# Tuning a minibinder against a Rieske domain protein

The target is a Rieske domain-containing protein from Actinomycetota, and the sequence here may be just one domain of it. The site spans several strands and their neighbouring loops, with a mix of aromatic, aliphatic and positively charged side chains.

Target sequence: MTKWTATFRLGELDSPRRFDAGGPAVLVSLIDGVPYAVEDSCLHRGASLASGVCRGGIITCPSHWWRYDLRDGALQGSPGQHLATFACRIVGDVVEVDLPEPVVAPSLREQLLAHARSGRSPDA

The starting minibinder, 64 residues long: DYYELMSFLKKFGEYAKTSPKARKKYKKLRRLAKRLKRKGLFSGKASDKIMDAMSRFSLKNLPQ

The predicted pose of the binder on its target:
């Protein structure tokens, strides 16, 4: 289940910024006035991209220098790999991102129902 | 900027201790960045080219 989550004001996005409020960490950016959000976890080993150099919408991971287009999450030079992306909108001067709600430990009943819904038993 | 690039190059340099091929690449990129800065030719375009070279080397030579 997802909901629109307030992240940063437009004036705070001179550069991409990491947002982490209990759900997935995302990197929020503003490129030519358009907001974007991608998973803030490099595909190589999960490093945050927030301290990377960003130019022309392309960010370079500080750990192993993989480069991503922040508009669509695409790993440059490797077709078919990309960061997860998230829908964005601007409300007033705030960028909202459509994020999964933070994980709340499900009750035992909820866990059993989710397991049963998979239909194949634990060994399938 | 130049100082951010040099920080990335330092991290690439730590990797470069693991192989002669990586060490050679690091030395070339470091000398290029320093020469461009000294000559007043360092720019965003120069930074992009050096970052591309690191990225291409990484994709070809680092485990997934």
């Amino acid at each position: 289940m997802t909901k629109w989550t307030a992240t940063f004001r437009l004036g705070e996005l001179d550069s991409p910024r990491r947002f982490d409020a209990g759900g997935p960490a995302v990197l929020v950016s503003l490129i030519d006035g358009v907001p974007y959000a991608v998973e803030d976890s490099c595909l190589h080993r999960g490093a945050s991209l927030a301290s990377g150099v960003c130019r022309g919408g392309i960010i370079t991971c500080p750990s192993h220098w993989w480069r991503y287009d922040l508009r669509d999450g695409a790993l440059q030079g490797s077709p078919g790999q990309h960061l997860a992306t998230f829908a964005c909108r601007i409300v007033g001067d705030v960028v909202e991102v459509d994020l999964p709600e933070p994980v709340v430990a499900p009750s035992l009943r909820e866990q059993l129902l989710a397991h049963a819904r998979s239909g194949r038993s634990p060994d399938a | 900027d130049y100082y951010e690039l040099m920080s990335f190059l330092k991290k690439f340099g730590e990797y470069a201790k693991t192989s002669p091929k990586a060490r050679k690449k690091y030395k070339k990129l470091r000398r290029l960045a320093k020469r461009l800065k000294r000559k007043g030719l360092f720019s965003g375009k120069a930074s992009d080219k050096i970052m591309d070279a690191m990225s291409r080397f990484s994709l070809k030579n680092l485990p997934q």

All structures and binding outcomes here are computed predictions, and none comes from an assay.

The starting design approaches with helix 1, helix 3 and its C-terminal loop. Helix 1 lies against target V53, P62 and W65, helix 3 runs from target R55 past R67 to W65 and W66, and the tail reaches target H44. Each mutant is made from, and compared with, the baseline, meaning the best design so far.

## 1. M54L

Against the target, M54L makes for a far worse predicted binder. Binder M54, in helix 3, rests against target W65, and with leucine there the binder has no reliable placement. Both residues are hydrophobic, so shape is the likely issue: leucine branches and cannot reach as far as methionine. The starting design stays as the baseline.

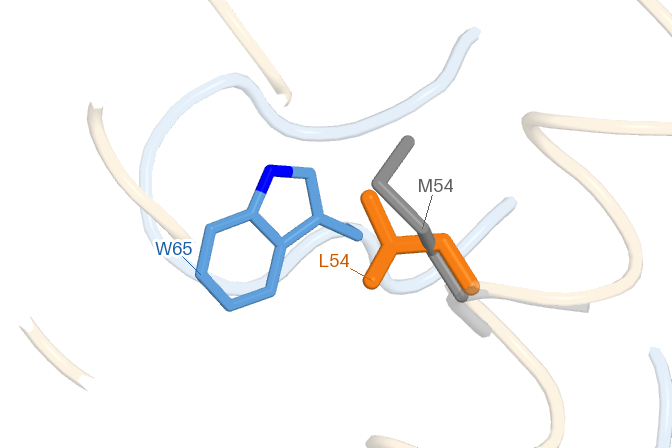
M54L beside target W65, with the old side chain in gray, the new one in orange and the target in blue. In every panel, a dashed line is a polar contact in that particular model; a bond that most other predictions lack is treated as absent in the text.

## 2. F8Q/F12Y/L59S

Scoring F8Q/F12Y/L59S suggests much poorer predicted binding. In helix 1, binder F8 covers target G52, V53, T60, P62 and W65, and F12 also meets W65. In helix 3, binder L59 lies on target W66 and G77. All three positions become more polar, but the mutant gives no trustworthy complex, so blame cannot be divided among them.

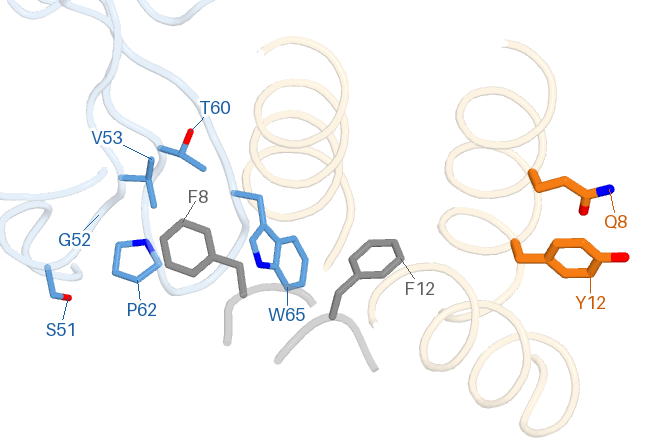
F8Q/F12Y overlaid on the baseline pose, near target V53, T60, P62 and W65.

## 3. F12R

F12R is expected to weaken the complex severely. The ring of binder F12 sits against target W65, and no convincing binding mode survives its replacement. The likely reading is that a flexible, charged arginine is a poor substitute for a flat nonpolar surface at this spot.

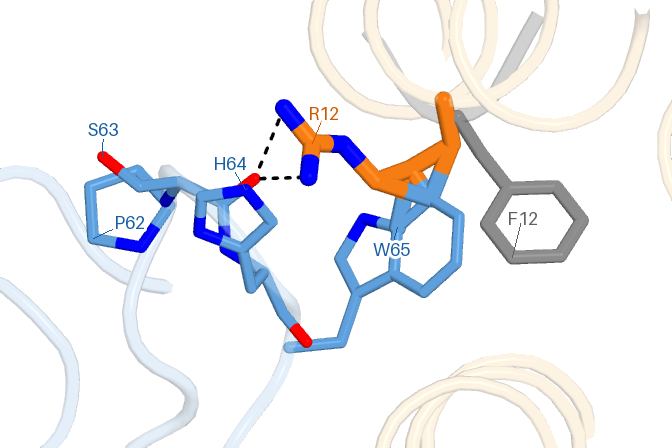
F12R with target P62, S63, H64 and W65.

## 4. D48L/M54L/L62I

Against the baseline, D48L/M54L/L62I likely loses on predicted binding. Binder D48 in helix 3 gives up the charge it pairs with target R55, while binder M54 and the tail's L62, both against target W65, change shape. The loss is smaller than with M54L alone, but with the docking uncertain, contacts cannot explain why.

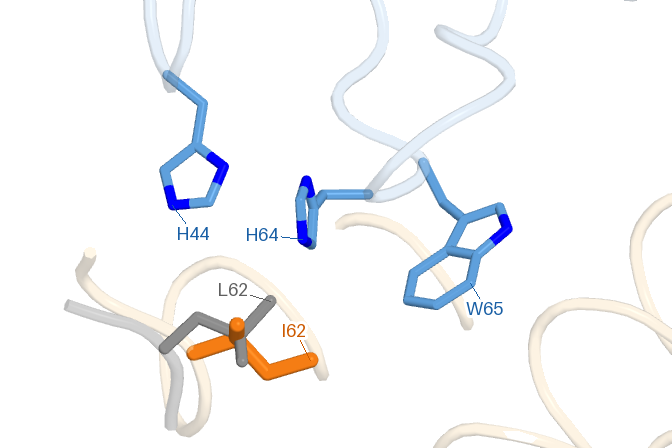
L62I with target H44, H64 and W65.

## 5. K11Y/D52W

K11Y/D52W makes for a far worse binder in the prediction. Binder K11 in helix 1 only grazes target P62 and W65, whereas binder D52 in helix 3 forms a salt bridge with target R67. The mutant has no clear position on the target. The lost charge pair could be responsible, as could the bulk of either new ring.

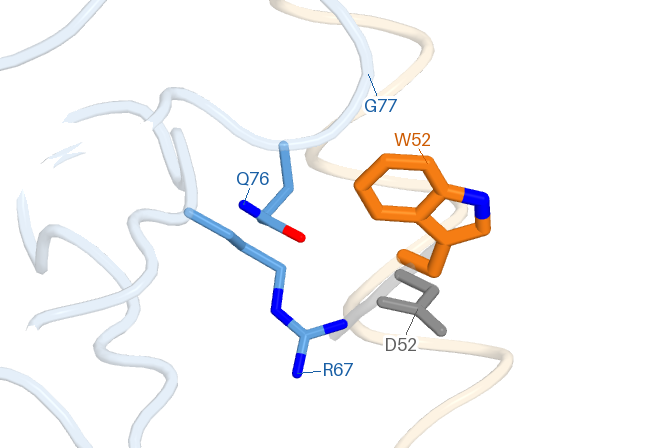
D52W with target R67, Q76 and G77.

## 6. K11E/D52A

For K11E/D52A, the calculation suggests much poorer binding. The same binder positions change, now without added bulk, and again no dependable complex emerges. Both mutants remove the acid facing target R67, which makes it a suspect. Both also remove binder K11, however, and this one reverses its charge.

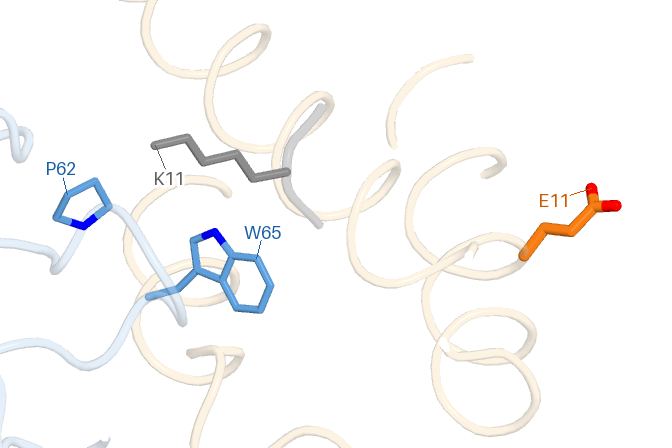
K11E overlaid on the baseline pose, near target P62 and W65.

## 7. D52A/S58P/L62F

Expect D52A/S58P/L62F to weaken the complex greatly. Binder S58 in helix 3 hydrogen bonds to target W66 and the H64 backbone. Proline has no hydroxyl and tends to disrupt helices. The binder also loses its acid opposite target R67 and gains a ring near W65, so the unresolved binding mode has several possible causes.

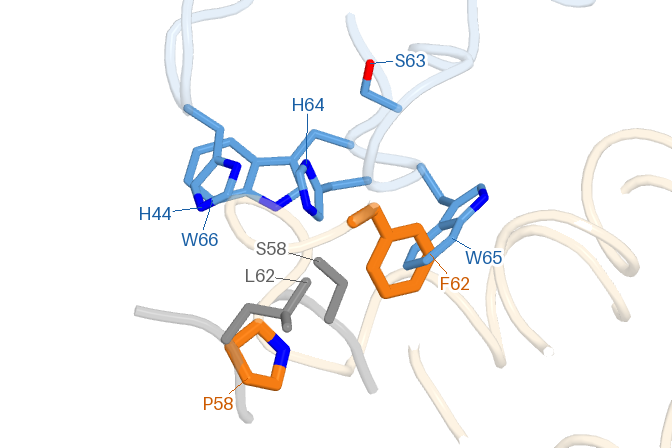
S58P/L62F overlaid on the baseline pose, near target H44, H64, W65 and W66.

## 8. D48Q/D52E/S55I

D48Q/D52E/S55I is predicted to lose heavily to the baseline. Along binder helix 3, glutamine neutralizes the partner of target R55, and glutamate lengthens the partner of target R67. Isoleucine replaces the small binder S55, which hydrogen bonds to the target W65 backbone and nestles against R67. Any of these could spoil the fit, and the new contacts are too uncertain to read.

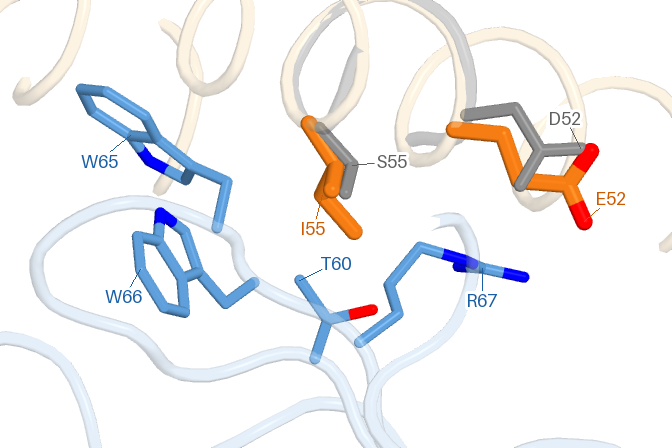
D52E/S55I overlaid on the baseline pose, near target T60, W65, W66 and R67.

## 9. M54A

Against the target, M54A makes for a far worse modelled binder. Alanine removes most of the side chain that meets target W65, and the binder no longer docks convincingly. Taken with M54L, this suggests that the position depends on methionine's length and flexibility.

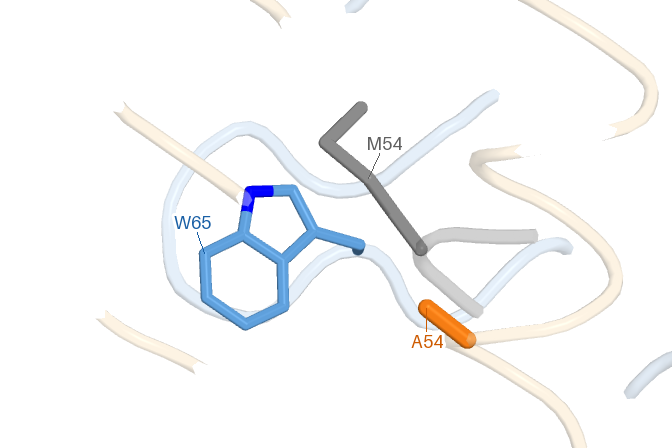
M54A beside target W65.

## 10. M51L

Scoring M51L suggests much better predicted binding. Binder M51 in helix 3 lies against target V53, T60 and R67, and leucine meets exactly the same residues, so the contacts alone do not explain the gain. Leucine may fit the patch more snugly, or give up less freedom on binding. The same swap fares badly at binder position 54, which shows how much the surroundings matter. M51L becomes the baseline.

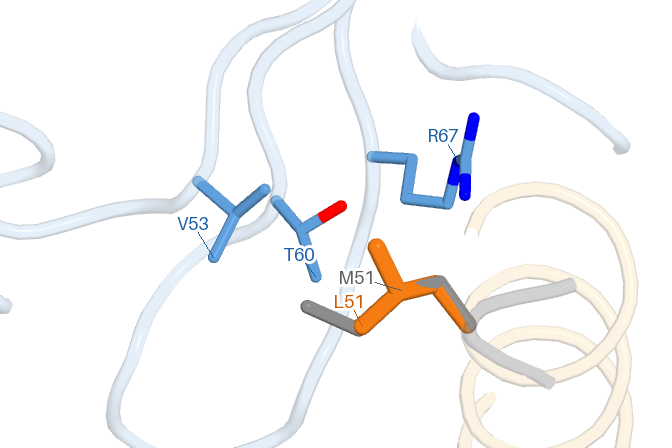
M51L with target V53, T60 and R67.

## 11. F12R/L51F/Q64Y

F12R/L51F/Q64Y is expected to weaken the complex sharply. A larger ring replaces binder L51 against target V53, T60 and R67, and another replaces the terminal Q64, which only brushes target L43, H44 and W66. No credible pose results. F12R is already damaging alone, so this says little about the other substitutions.

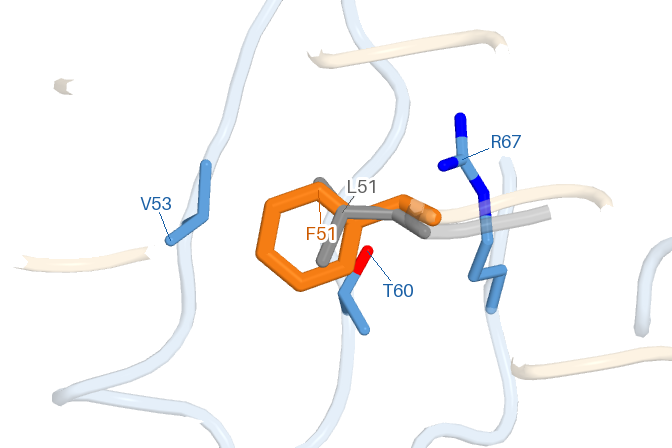
L51F overlaid on the baseline pose, near target V53, T60 and R67.

## 12. D48E/Q64I

Against the baseline, D48E/Q64I likely loses by a wide margin on computed binding. Glutamate keeps the charge of binder D48, but its extra length may misalign the salt bridge to target R55. Isoleucine removes the tail's amide near target L43, H44 and W66. The mutant cannot be placed reliably, and either substitution could be the cause.

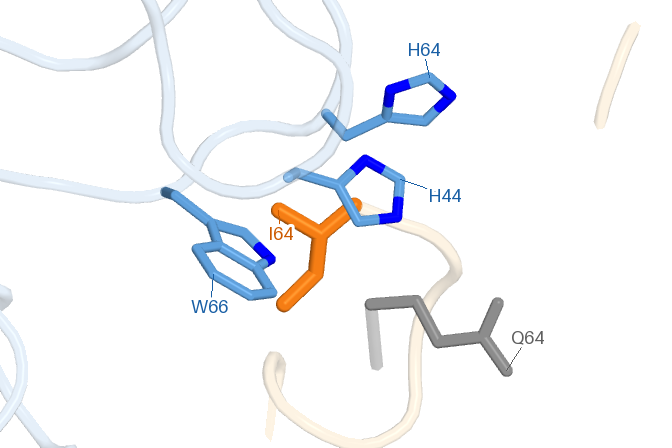
Q64I overlaid on the baseline pose, near target H44, H64 and W66.

## 13. F8V/F57W

F8V/F57W makes for a better predicted binder. Binder F8 spreads over target G52, V53, T60, C61, P62 and W65, whereas valine only skims V53 and W65. Binder position 57, in helix 3, has no persistent target contact before or after. Elsewhere, binder Q64 settles against target H44, and binder L51 draws away from target V53 and T60.

With so much packing lost, the contacts do not account for the improvement, and neither substitution is tested alone. Both join the baseline.

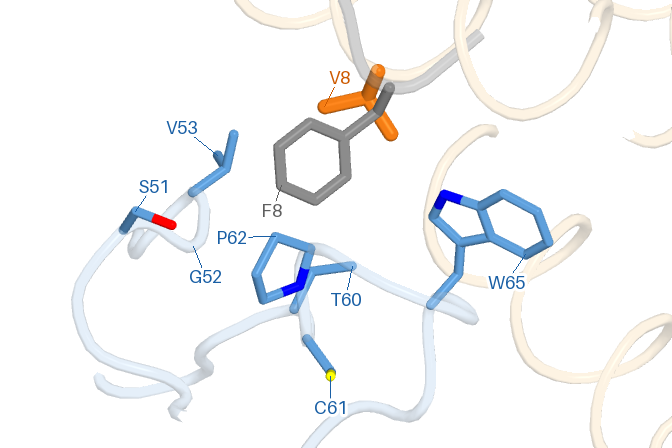
F8V with target G52, V53, T60, C61, P62 and W65.

## 14. K25L/K37R

The prediction for K25L/K37R suggests essentially unchanged binding. Both positions lie in binder helix 2, and neither engages the target steadily with its old or new side chain, which fits the neutral result. The pair is not carried forward.

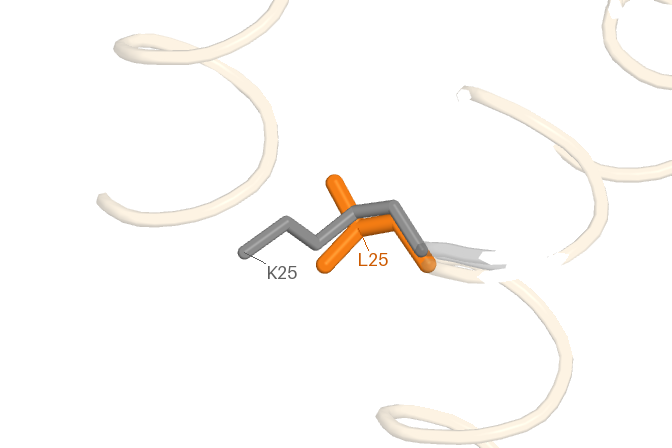
K25L, with no target residue near enough to draw.

## 15. E4I/K37R

E4I/K37R is expected to leave the complex about as strong as before. Binder E4 in helix 1 leans on target V53 and isoleucine does the same, while binder R37 stays off the interface. A more hydrophobic partner for target V53 brings no evident benefit in this pairing, and the baseline stands.

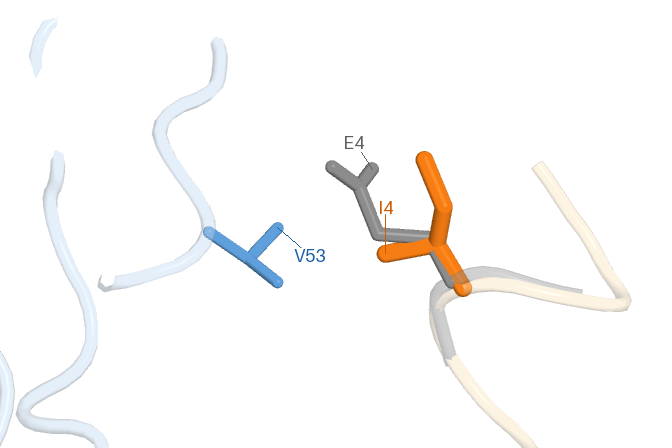
E4I beside target V53.

## 16. G44D/L51M/L59K

G44D/L51M/L59K is predicted to lose badly to the baseline. In helix 3, binder G44 has a backbone hydrogen bond to target R55, which aspartate reduces to a glancing contact. Binder M51 keeps target R67 and adds V53. Binder K59 stays on target W66 but trades packing against L75 and G77 for hydrogen bonds to S78 and the Q76 and G77 backbones. The tail also gains contacts with target H64 and R45.

Extra hydrogen bonds need not help, since polar groups must shed water to form them. Undoing M51L is a plausible contributor, though it is not isolated here.

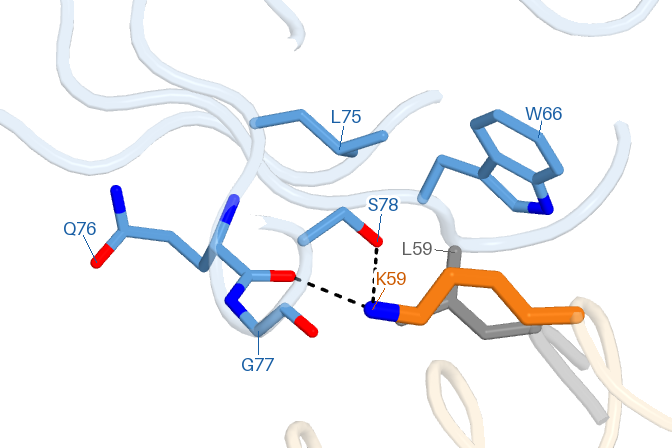
L59K with target W66, L75, Q76, G77 and S78.

## 17. S58V/L59I/L62T

Against the target, S58V/L59I/L62T makes for a worse predicted binder. Binder V58 lacks serine's hydrogen bonds to target H64 and W66, and binder I59 keeps target W66 and L75 but loses G77, which binder R56 now meets. The tail loosens from target H44, losing both the backbone hydrogen bond at binder position 62 and the packing of Q64. These losses may add up, but their shares are unknown.

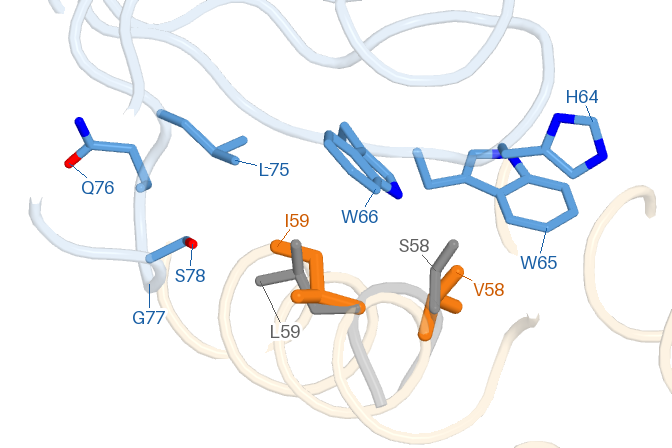
S58V/L59I with target H64, W65, W66, L75 and G77.

## 18. S19N

Scoring S19N suggests little change in predicted binding. Binder S19 sits in a loop, where neither serine nor asparagine holds a lasting contact with the target. One small polar residue apparently serves as well as the other, and the baseline keeps serine.

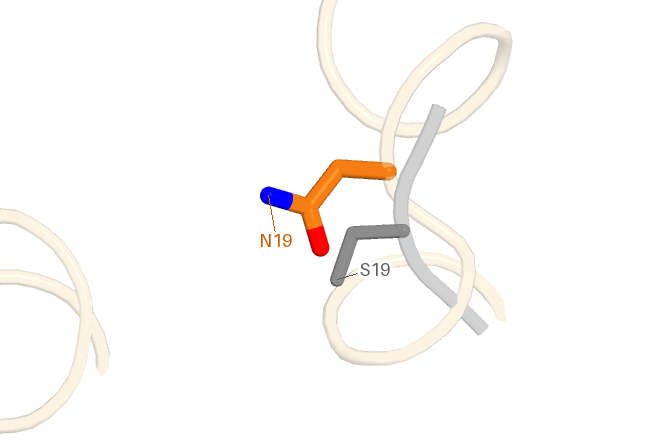
S19N, with no target residue close enough to show.

## 19. E4I/V8Q/K25L

E4I/V8Q/K25L is expected to strengthen the complex. Where binder V8 hardly reaches the target, Q8 hydrogen bonds to target W65. Binder I4 only grazes target V53, and binder L25 remains off the interface. Binder L51 regains target V53, while in the tail L62 meets target H64 and the P63 backbone bonds to target R45.

E4I and K25L each appear in an earlier neutral mutant, which hints at a role for V8Q without isolating it. Glutamine also occupies this position in mutant 2, so that loss probably reflects its companions or the different background. All three substitutions are kept.

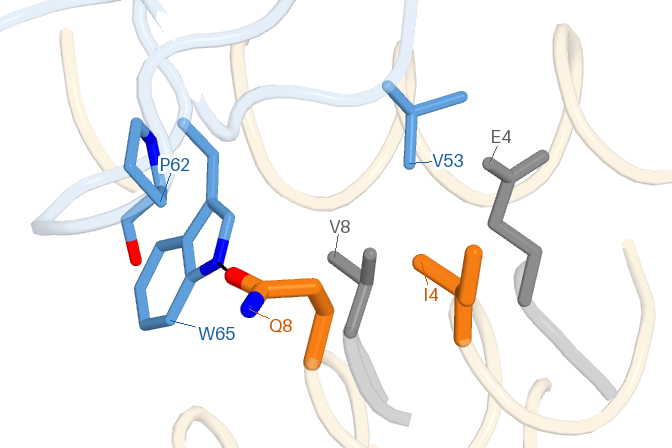
E4I/V8Q with target V53, P62 and W65.

## What this target wants from a binder

The best design is mutant 19, which is E4I/F8Q/K25L/M51L/F57W relative to the start. It is predicted to bind far better than the starting design, with a confidently modelled interface.

Final sequence: DYYILMSQLKKFGEYAKTSPKARKLYKKLRRLAKRLKRKGLFSGKASDKILDAMSRWSLKNLPQ

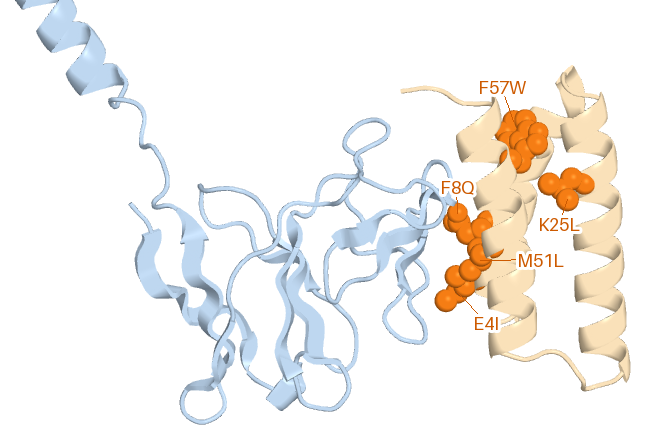
The final complex, with the target in pale blue, the binder in pale orange and the side chains that differ from the start as orange spheres.

The predictions favor surrounding target W65 with an aromatic F12, a long, flexible M54 and the ring of Y15, which also hydrogen bonds to target H64. Binder position 8 need not be large or aromatic, and the best design has a hydrogen-bonding glutamine there. Leucine is favored at binder position 51, against target V53, T60 and R67, and M51L is the clearest single gain. Binder L59 covers target W66, L75 and G77.

Around this core, the favored design keeps short polar side chains: D48 for target R55, S55 for the target W65 backbone, and S58 for target H64 and W66. Binder K11 bonds to the target P62 backbone, and the tail holds target L43, H44 and R45, largely through backbone hydrogen bonds. Evidence for these positions and for L59 is less direct, because they change only in combinations. Binder D52 also remains, although its salt bridge is not among the final contacts.

The predictions argue against arginine at binder position 12, shorter side chains at 54, and combinations that disturb the serines and aspartates of helix 3. Substitutions confined to positions off the interface make little difference, and extra contacts alone are no promise of better predicted binding.